Target (head-tail connector protein from Xanthobacter autotrophicus, possibly a single domain): MRITGIVAPAPIVTVAEVKAWTRIDCADDDALVSSLIVAATQWLDAPSGWIGRALGVQTLEMTFGAECWRRGYLPLWYPPIRSVVGVHYRDADGIEQDLVDASWRLSGEAVVPEVGVSWPDVECRPDAARVVYQAGYDIVPEPIRLAIMMLVAQWYANREPVNIGNITSTLPFAVEALVQPFRILRV

Starting design (a 64-residue minibinder): SKAMLEIVEQQMQEQYEQMKEEVEEMKESGDYDEFDIEGQEFRLEQFKNNIPRVLENLKEALAQ

Co-folded model of the target and the binder:
Amino acid sequence: MRITGIVAPAPIVTVAEVKAWTRIDCADDDALVSSLIVAATQWLDAPSGWIGRALGVQTLEMTFGAECWRRGYLPLWYPPIRSVVGVHYRDADGIEQDLVDASWRLSGEAVVPEVGVSWPDVECRPDAARVVYQAGYDIVPEPIRLAIMMLVAQWYANREPVNIGNITSTLPFAVEALVQPFRILRV
Amino acid sequence: SKAMLEIVEQQMQEQYEQMKEEVEEMKESGDYDEFDIEGQEFRLEQFKNNIPRVLENLKEALAQ
Repeated sequence: MRITGIVAPAPIVTVAEVKAWTRIDCADDDALVSSLIVAATQWLDAPSGWIGRALGVQTLEMTFGAECWRRGYLPLWYPPIRSVVGVHYRDADGIEQDLVDASWRLSGEAVVPEVGVSWPDVECRPDAARVVYQAGYDIVPEPIRLAIMMLVAQWYANREPVNIGNITSTLPFAVEALVQPFRILRV
Repeated sequence: SKAMLEIVEQQMQEQYEQMKEEVEEMKESGDYDEFDIEGQEFRLEQFKNNIPRVLENLKEALAQ
């Protein structure tokens, strides 16, 4: 099973919010602050992030092998799951097909056959089926937003050349404590 | 600067090592099914692969 970002989310925090929080009152470093926000966000957010959740509203594509399809169970990664855009498969002849929307339903965080429906045969391959879906929060939890701003603030404070002999290596304990309650180990 | 890049790299690498240790503990516990383990292994690989991307993007931003 593989997952790919199709539509990226809007930024979870803005440059203006970070500048206000850190009391940066000039525009000289706006591009750097923007890049630091992206870096801190990618540390946490799907599909590369540590938490195991989609944070900003985004569109993801997840692929499945024929075994998952035949079992009628396509579990989606990175909750919260908002909606399924479409279900696609390669039929037994290897031709890409759209599964009719009436043929499936979202049961919790998994796509399953609608009651009384059997799904068509698929080609036996690792990427036999694809689900395109939207995931993420309407409002990103405030502790996660704060964690992003704290990471950016720490990195920004070290932007100027300094003596390398005093490099700190640990994620701030406060950042970890803010984010840990949202972390998922089970999918 | 170089100091910021080294801090970011080191913090992300340590997070990766913690995640790797967690995946091994999950496997050894026997409390997680194949789907849970596959999901965690995917996250671990994506997190690892994202470290150089983050550093490259920050290097470009610092050069501005």

The binder laid two helices across the target. The first ran past N158, W155, W43 and W50, while the second stretched from M1 and W77 to a helix bearing L32, L36 and A39. The connecting loop sat by R186. All structures and binding effects here are model predictions, and experiments might disagree.

Below, swaps and "positions" belong to the binder, and names like W155 belong to the target. Each mutant was built from, and compared with, the best design at that point, which I call the template.

The first mutant combined E to D at position 14, E to A at position 22 and L to V at position 58. In short, predicted binding was much worse. The aspartate lost a hydrogen bond to S169, and the alanine gave up a salt bridge to R183. Leucine at position 58, in the second helix, had covered S35, L36 and A39, whereas valine reached only L36. Any of these shortenings could have contributed.

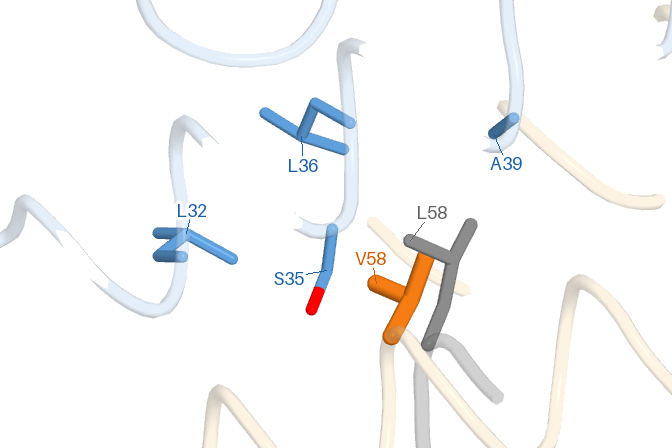
L to V at position 58 near L32, S35, L36 and A39, with the old side chain gray, the new one orange and target residues blue. In every panel, a dashed line is a polar contact in that particular model; the text follows the consensus of the predictions, so the two can differ.

For E to G at position 14 alone, the computed call was flat. Glycine dropped the hydrogen bond to S169 and only grazed that region. The bond therefore looked dispensable, which shifted suspicion for the previous result toward positions 22 and 58.

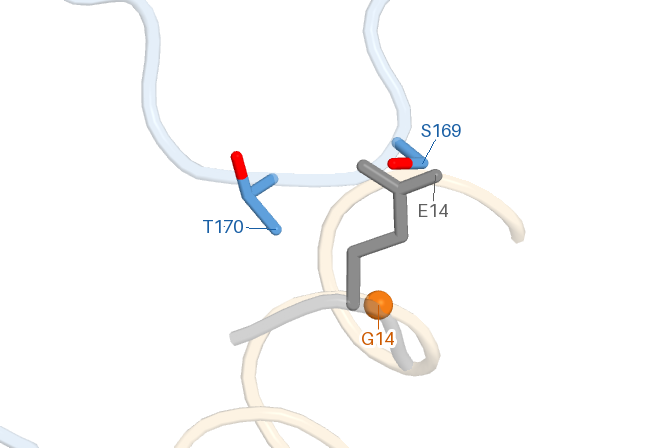
E to G at position 14, beside S169 and T170.

Looking at I to L at position 7, D to E at position 31 and Q to E at position 40, the predicted verdict was neutral. In the first helix, leucine traded I167 for Q154 and W155 while staying against N158. The loop lost its backbone hydrogen bond to R186. Glutamate at position 40 met W77 but lost glutamine's bonds to the I184 and L185 backbone, so gains and losses may have cancelled.

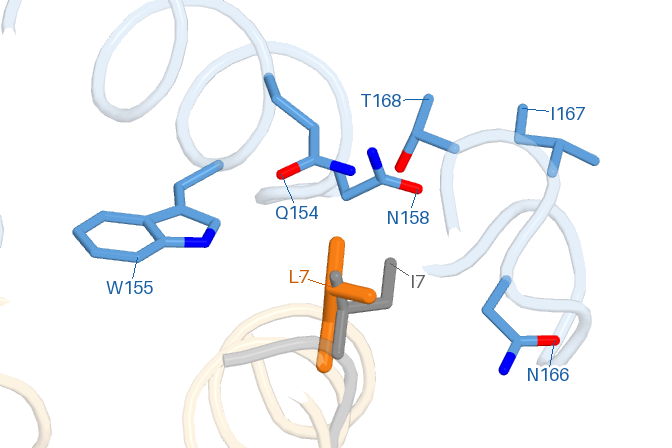
I to L at position 7, with Q154, W155, N158 and I167 nearby.

D to N at position 31 seemed not to matter for modelled binding. This loop position bonded to R186 through its backbone both before and after, which probably explains why its charge could go.

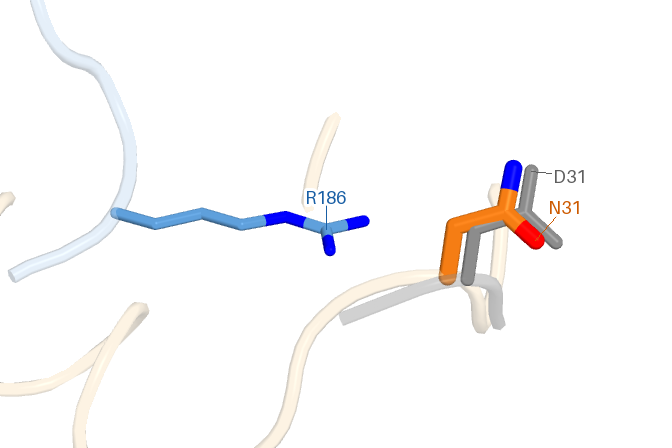
D to N at position 31, next to R186.

If I had to sum up N to L at position 50 in a word, the prediction would be "better". Asparagine, in the second helix, had rested against S48, and leucine reached Q42 as well. A nonpolar side chain plausibly covered that surface without the cost of burying an amide. Farther off, the phenylalanine at position 35 picked up R71 and Y73. This mutant became the template.

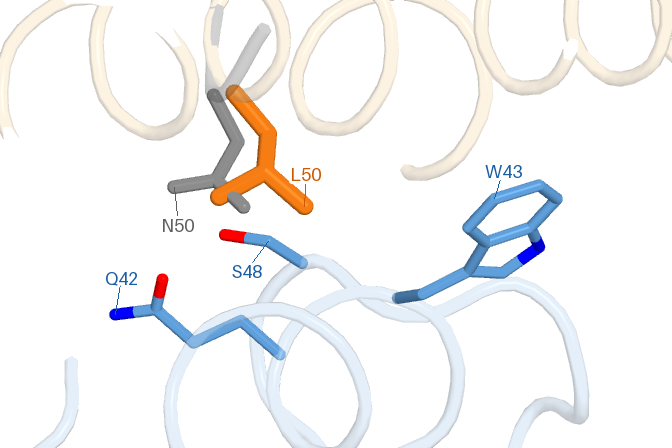
N to L at position 50, among Q42, W43 and S48.

The call for A to P at position 3, I to L at position 7 and D to E at position 31 was no real change in predicted binding. Proline, which helices often accept in their first turn, nestled against E160 and P161. Leucine again added Q154 and W155, and the glutamate only skimmed R186. The extra contact brought no evident benefit.

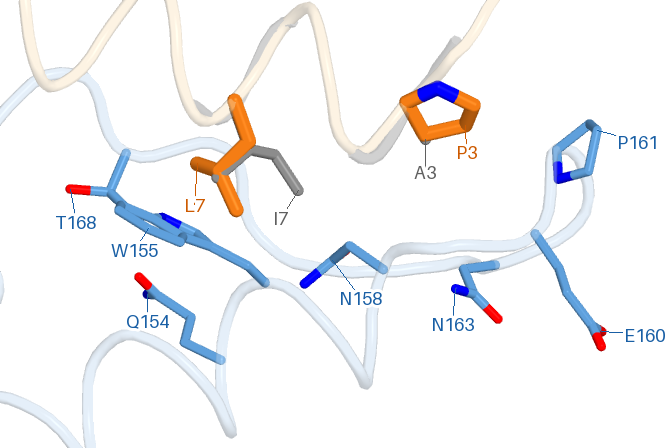
I to L at position 7 and A to P at position 3, near Q154, W155, N158, E160 and P161.

For M to K at position 4, E to Q at position 22 and F to L at position 47, the computed verdict was strongly unfavorable. Methionine, early in the first helix, had lain against L36, W155 and R159. Lysine left them for L32 and the Y156 backbone, perhaps because its charge suited that largely greasy spot poorly. Glutamine reduced the R183 salt bridge to a hydrogen bond, while the leucine kept contact with W43. Both large drops so far had removed that salt bridge, though never in isolation.

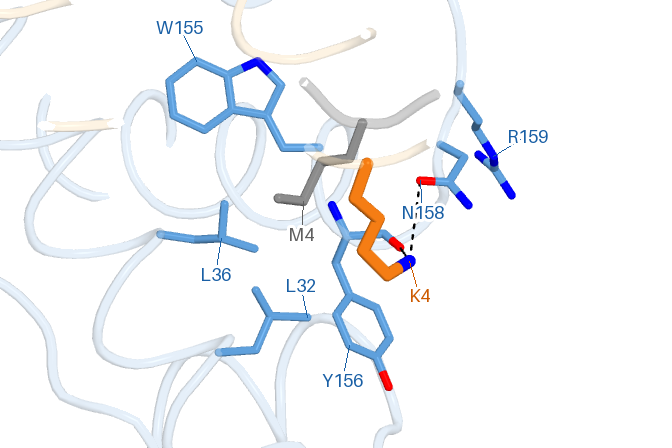
M to K at position 4, with L32, L36, W155, Y156 and R159 around it.

Y to D at position 32, E to M at position 38 and L to W at position 50 together seemed to hurt modelled binding. The loop aspartate formed a salt bridge with R186 where tyrosine had leaned on it, and methionine lost a hydrogen bond to the M1 backbone. Tryptophan spread onto A39 and W43 and bonded to Q42. Meanwhile, positions 22 and 26 came away from L185. The bulky ring may have shifted the binder, but the swaps could not be separated.

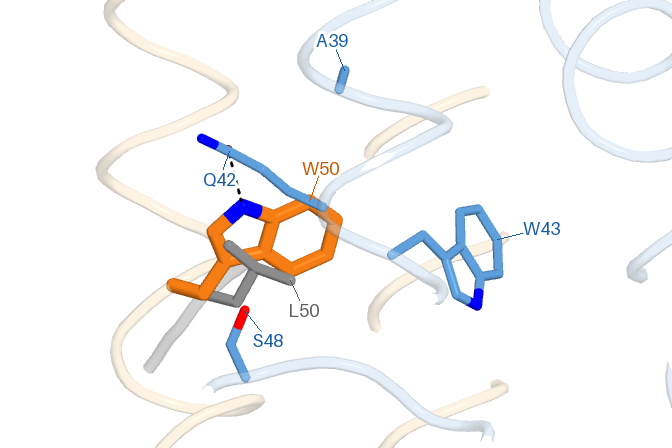
L to W at position 50, facing A39, Q42, W43 and S48.

In a word, I to L at position 7 by itself was predicted to be neutral. Isoleucine had touched only N158 in this template, and leucine added Q154, W155 and I167. Even without accompanying swaps, broader contact here did not pay.

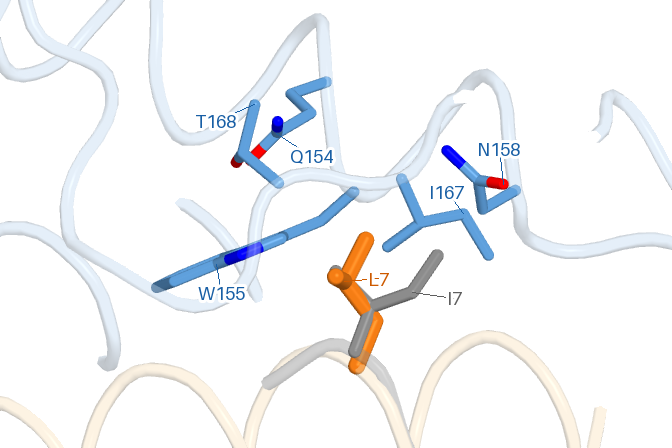
I to L at position 7, alongside Q154, W155, N158 and I167.

The call for V to A at position 8 was that computed binding went down. Both side chains touched W155 from the first helix, but alanine offers less nonpolar surface to an indole ring, so I suspect a looser fit. Position 15 also lost its hydrogen bond to W43.

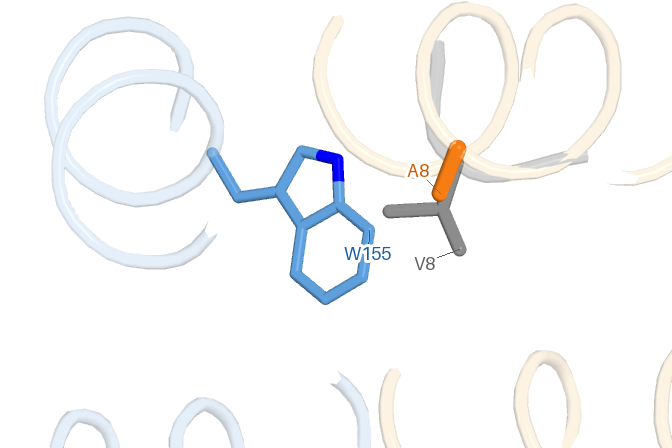
V to A at position 8, against W155.

Looking at G to F at position 39, Q to H at position 40 and F to Y at position 42, the predicted verdict was favorable. Glycine had hardly reached W77, whereas phenylalanine filled the space among G52, W77, Y78, I184 and V187. Histidine bonded to the backbone of L185, where glutamine had used I184. Tyrosine kept the ring contacts with R2, I3 and W77 and added a hydrogen bond to the I3 backbone. Filling a hydrophobic hollow is my preferred explanation, although no swap was tested alone. All three second-helix swaps joined the leucine at position 50 in the new template.

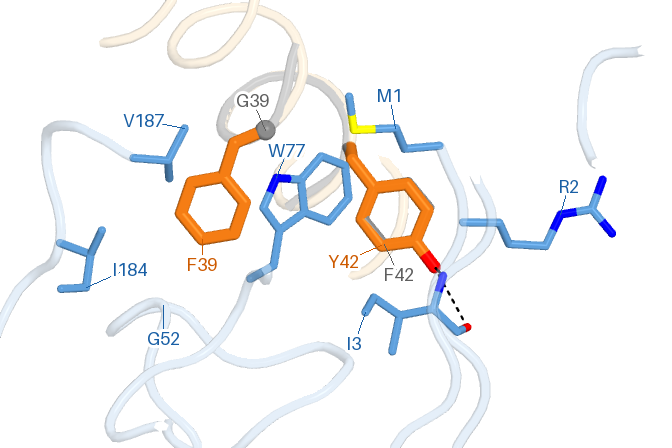
F to Y at position 42 and G to F at position 39, with R2, I3, G52, W77, I184 and V187.

E to D at position 34 appeared to make little difference to modelled binding. The shorter acid, near the start of the second helix, no longer formed a salt bridge with R71. Such pairs can be worth little when water competes for both charges.

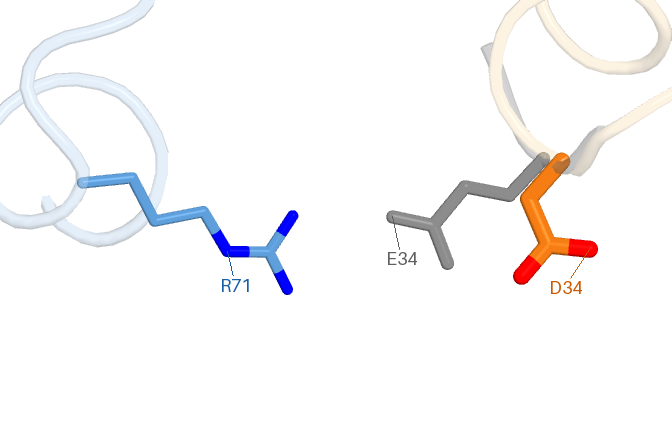
E to D at position 34, near R71.

My one-word summary of the prediction for I to Q at position 7, Y to F at position 32 and Y to N at position 42 would be "neutral". Glutamine hydrogen-bonded to N158, and phenylalanine preserved the loop's contacts with L185 and R186. Asparagine kept W77 but lost R2 and I3, including the backbone bond. Unless position 7 compensated, the tyrosine at position 42 was probably not the main source of the earlier gain.

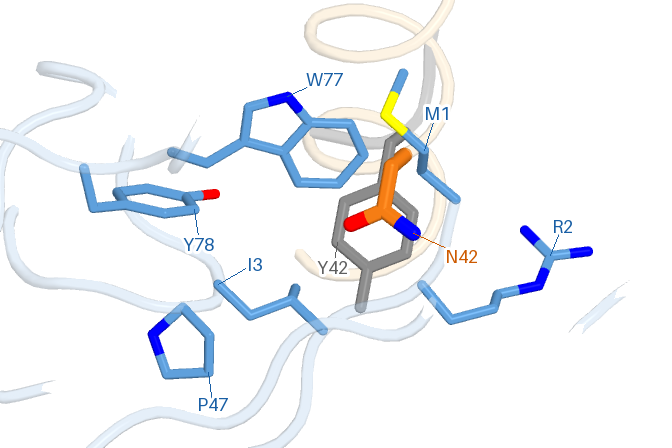
Y to N at position 42, by R2, I3 and W77.

For A to S at position 61, the call was level predicted binding. Alanine, near the binder's C-terminus, had only brushed L32 and S35. Serine made a hydrogen bond to S35, which at this edge may simply have replaced one to water.

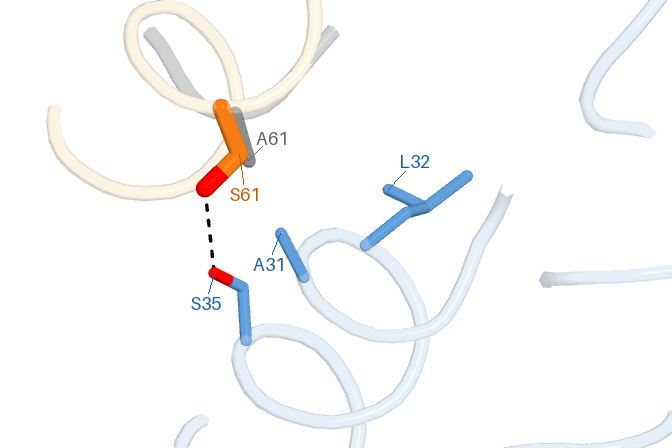
A to S at position 61, close to A31, L32 and S35.

The computed verdict on E to Y at position 38 was neutral. Tyrosine reproduced glutamate's hydrogen bond to the M1 backbone and its contacts with M1 and W77, so the charge looked unnecessary. The neighboring ring at position 39 slipped off G52 and I184 without apparent cost.

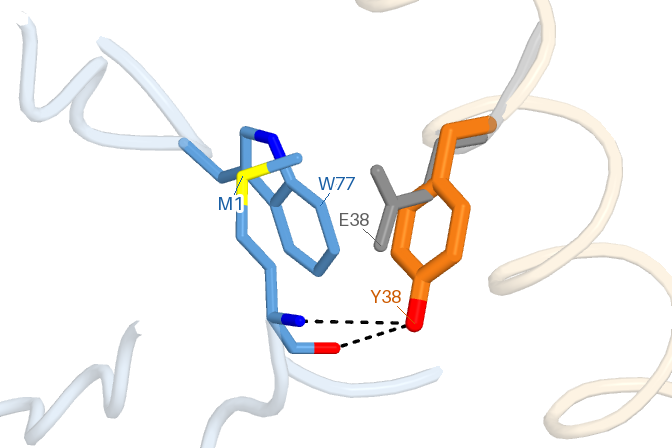
E to Y at position 38, beside M1 and W77.

F to I at position 35 seemed to leave modelled binding where it was. The ring had touched M1, R71, Y73 and P75, while isoleucine made only glancing contact. Position 34 lost its salt bridge and position 36 gained one with R186, but the contacts did not really explain why so much could be given up.

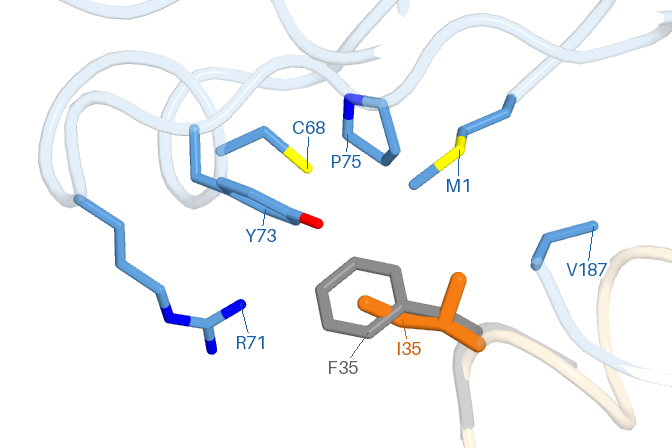
F to I at position 35, with M1, R71, Y73, P75 and V187.

Summing up Q to L at position 18, D to Q at position 31 and F to L at position 47, I'd call the prediction neutral. Position 18 lost a faint contact with E176, and position 31 let go of R186. Leucine at position 47 settled against W50 instead of W43. Its tolerance here suggested that positions 4 and 22 were likelier causes of the large drop when it appeared before.

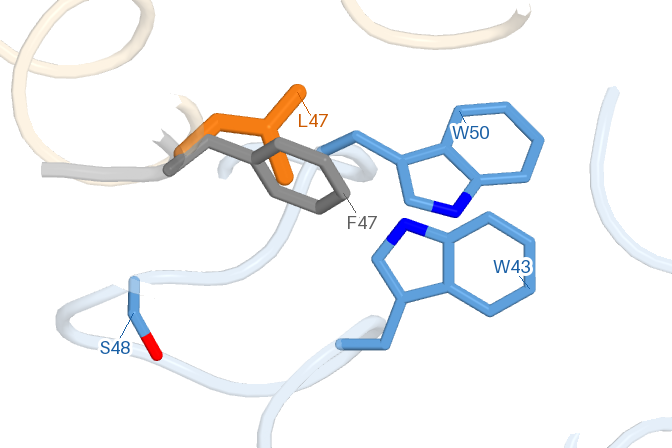
F to L at position 47, among W43, S48 and W50.

The best design overall, predicted to bind better than the start and with a confidently modelled interface, carried N to L at position 50, G to F at position 39, Q to H at position 40 and F to Y at position 42: SKAMLEIVEQQMQEQYEQMKEEVEEMKESGDYDEFDIEFHEYRLEQFKNLIPRVLENLKEALAQ

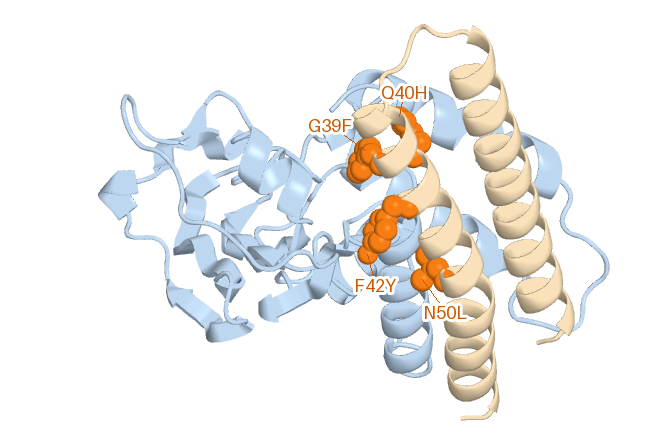
The whole final complex, with the target pale blue, the binder pale orange and side chains that differ from the start as orange spheres.

For this target, the predictions favored well-fitted nonpolar side chains: valine over alanine at position 8 against W155, and leucine over asparagine at position 50 by Q42 and S48. On evidence from combined swaps, they also favored phenylalanine at position 39 in the hollow by W77 and Y78, accompanied by histidine at 40 and tyrosine at 42. I would keep methionine at position 4 against L36 and W155, glutamate at 22 for R183, and leucine at 58 over L36 and A39.

Positions 7, 14, 31, 34, 35, 47 and 61 accepted some change, and position 38 took tyrosine, all without predicted gain. The predictions argued against shrinking position 8 and, less certainly, against a positive charge at 4, losing the acid at 22, shortening 58 or putting tryptophan at 50.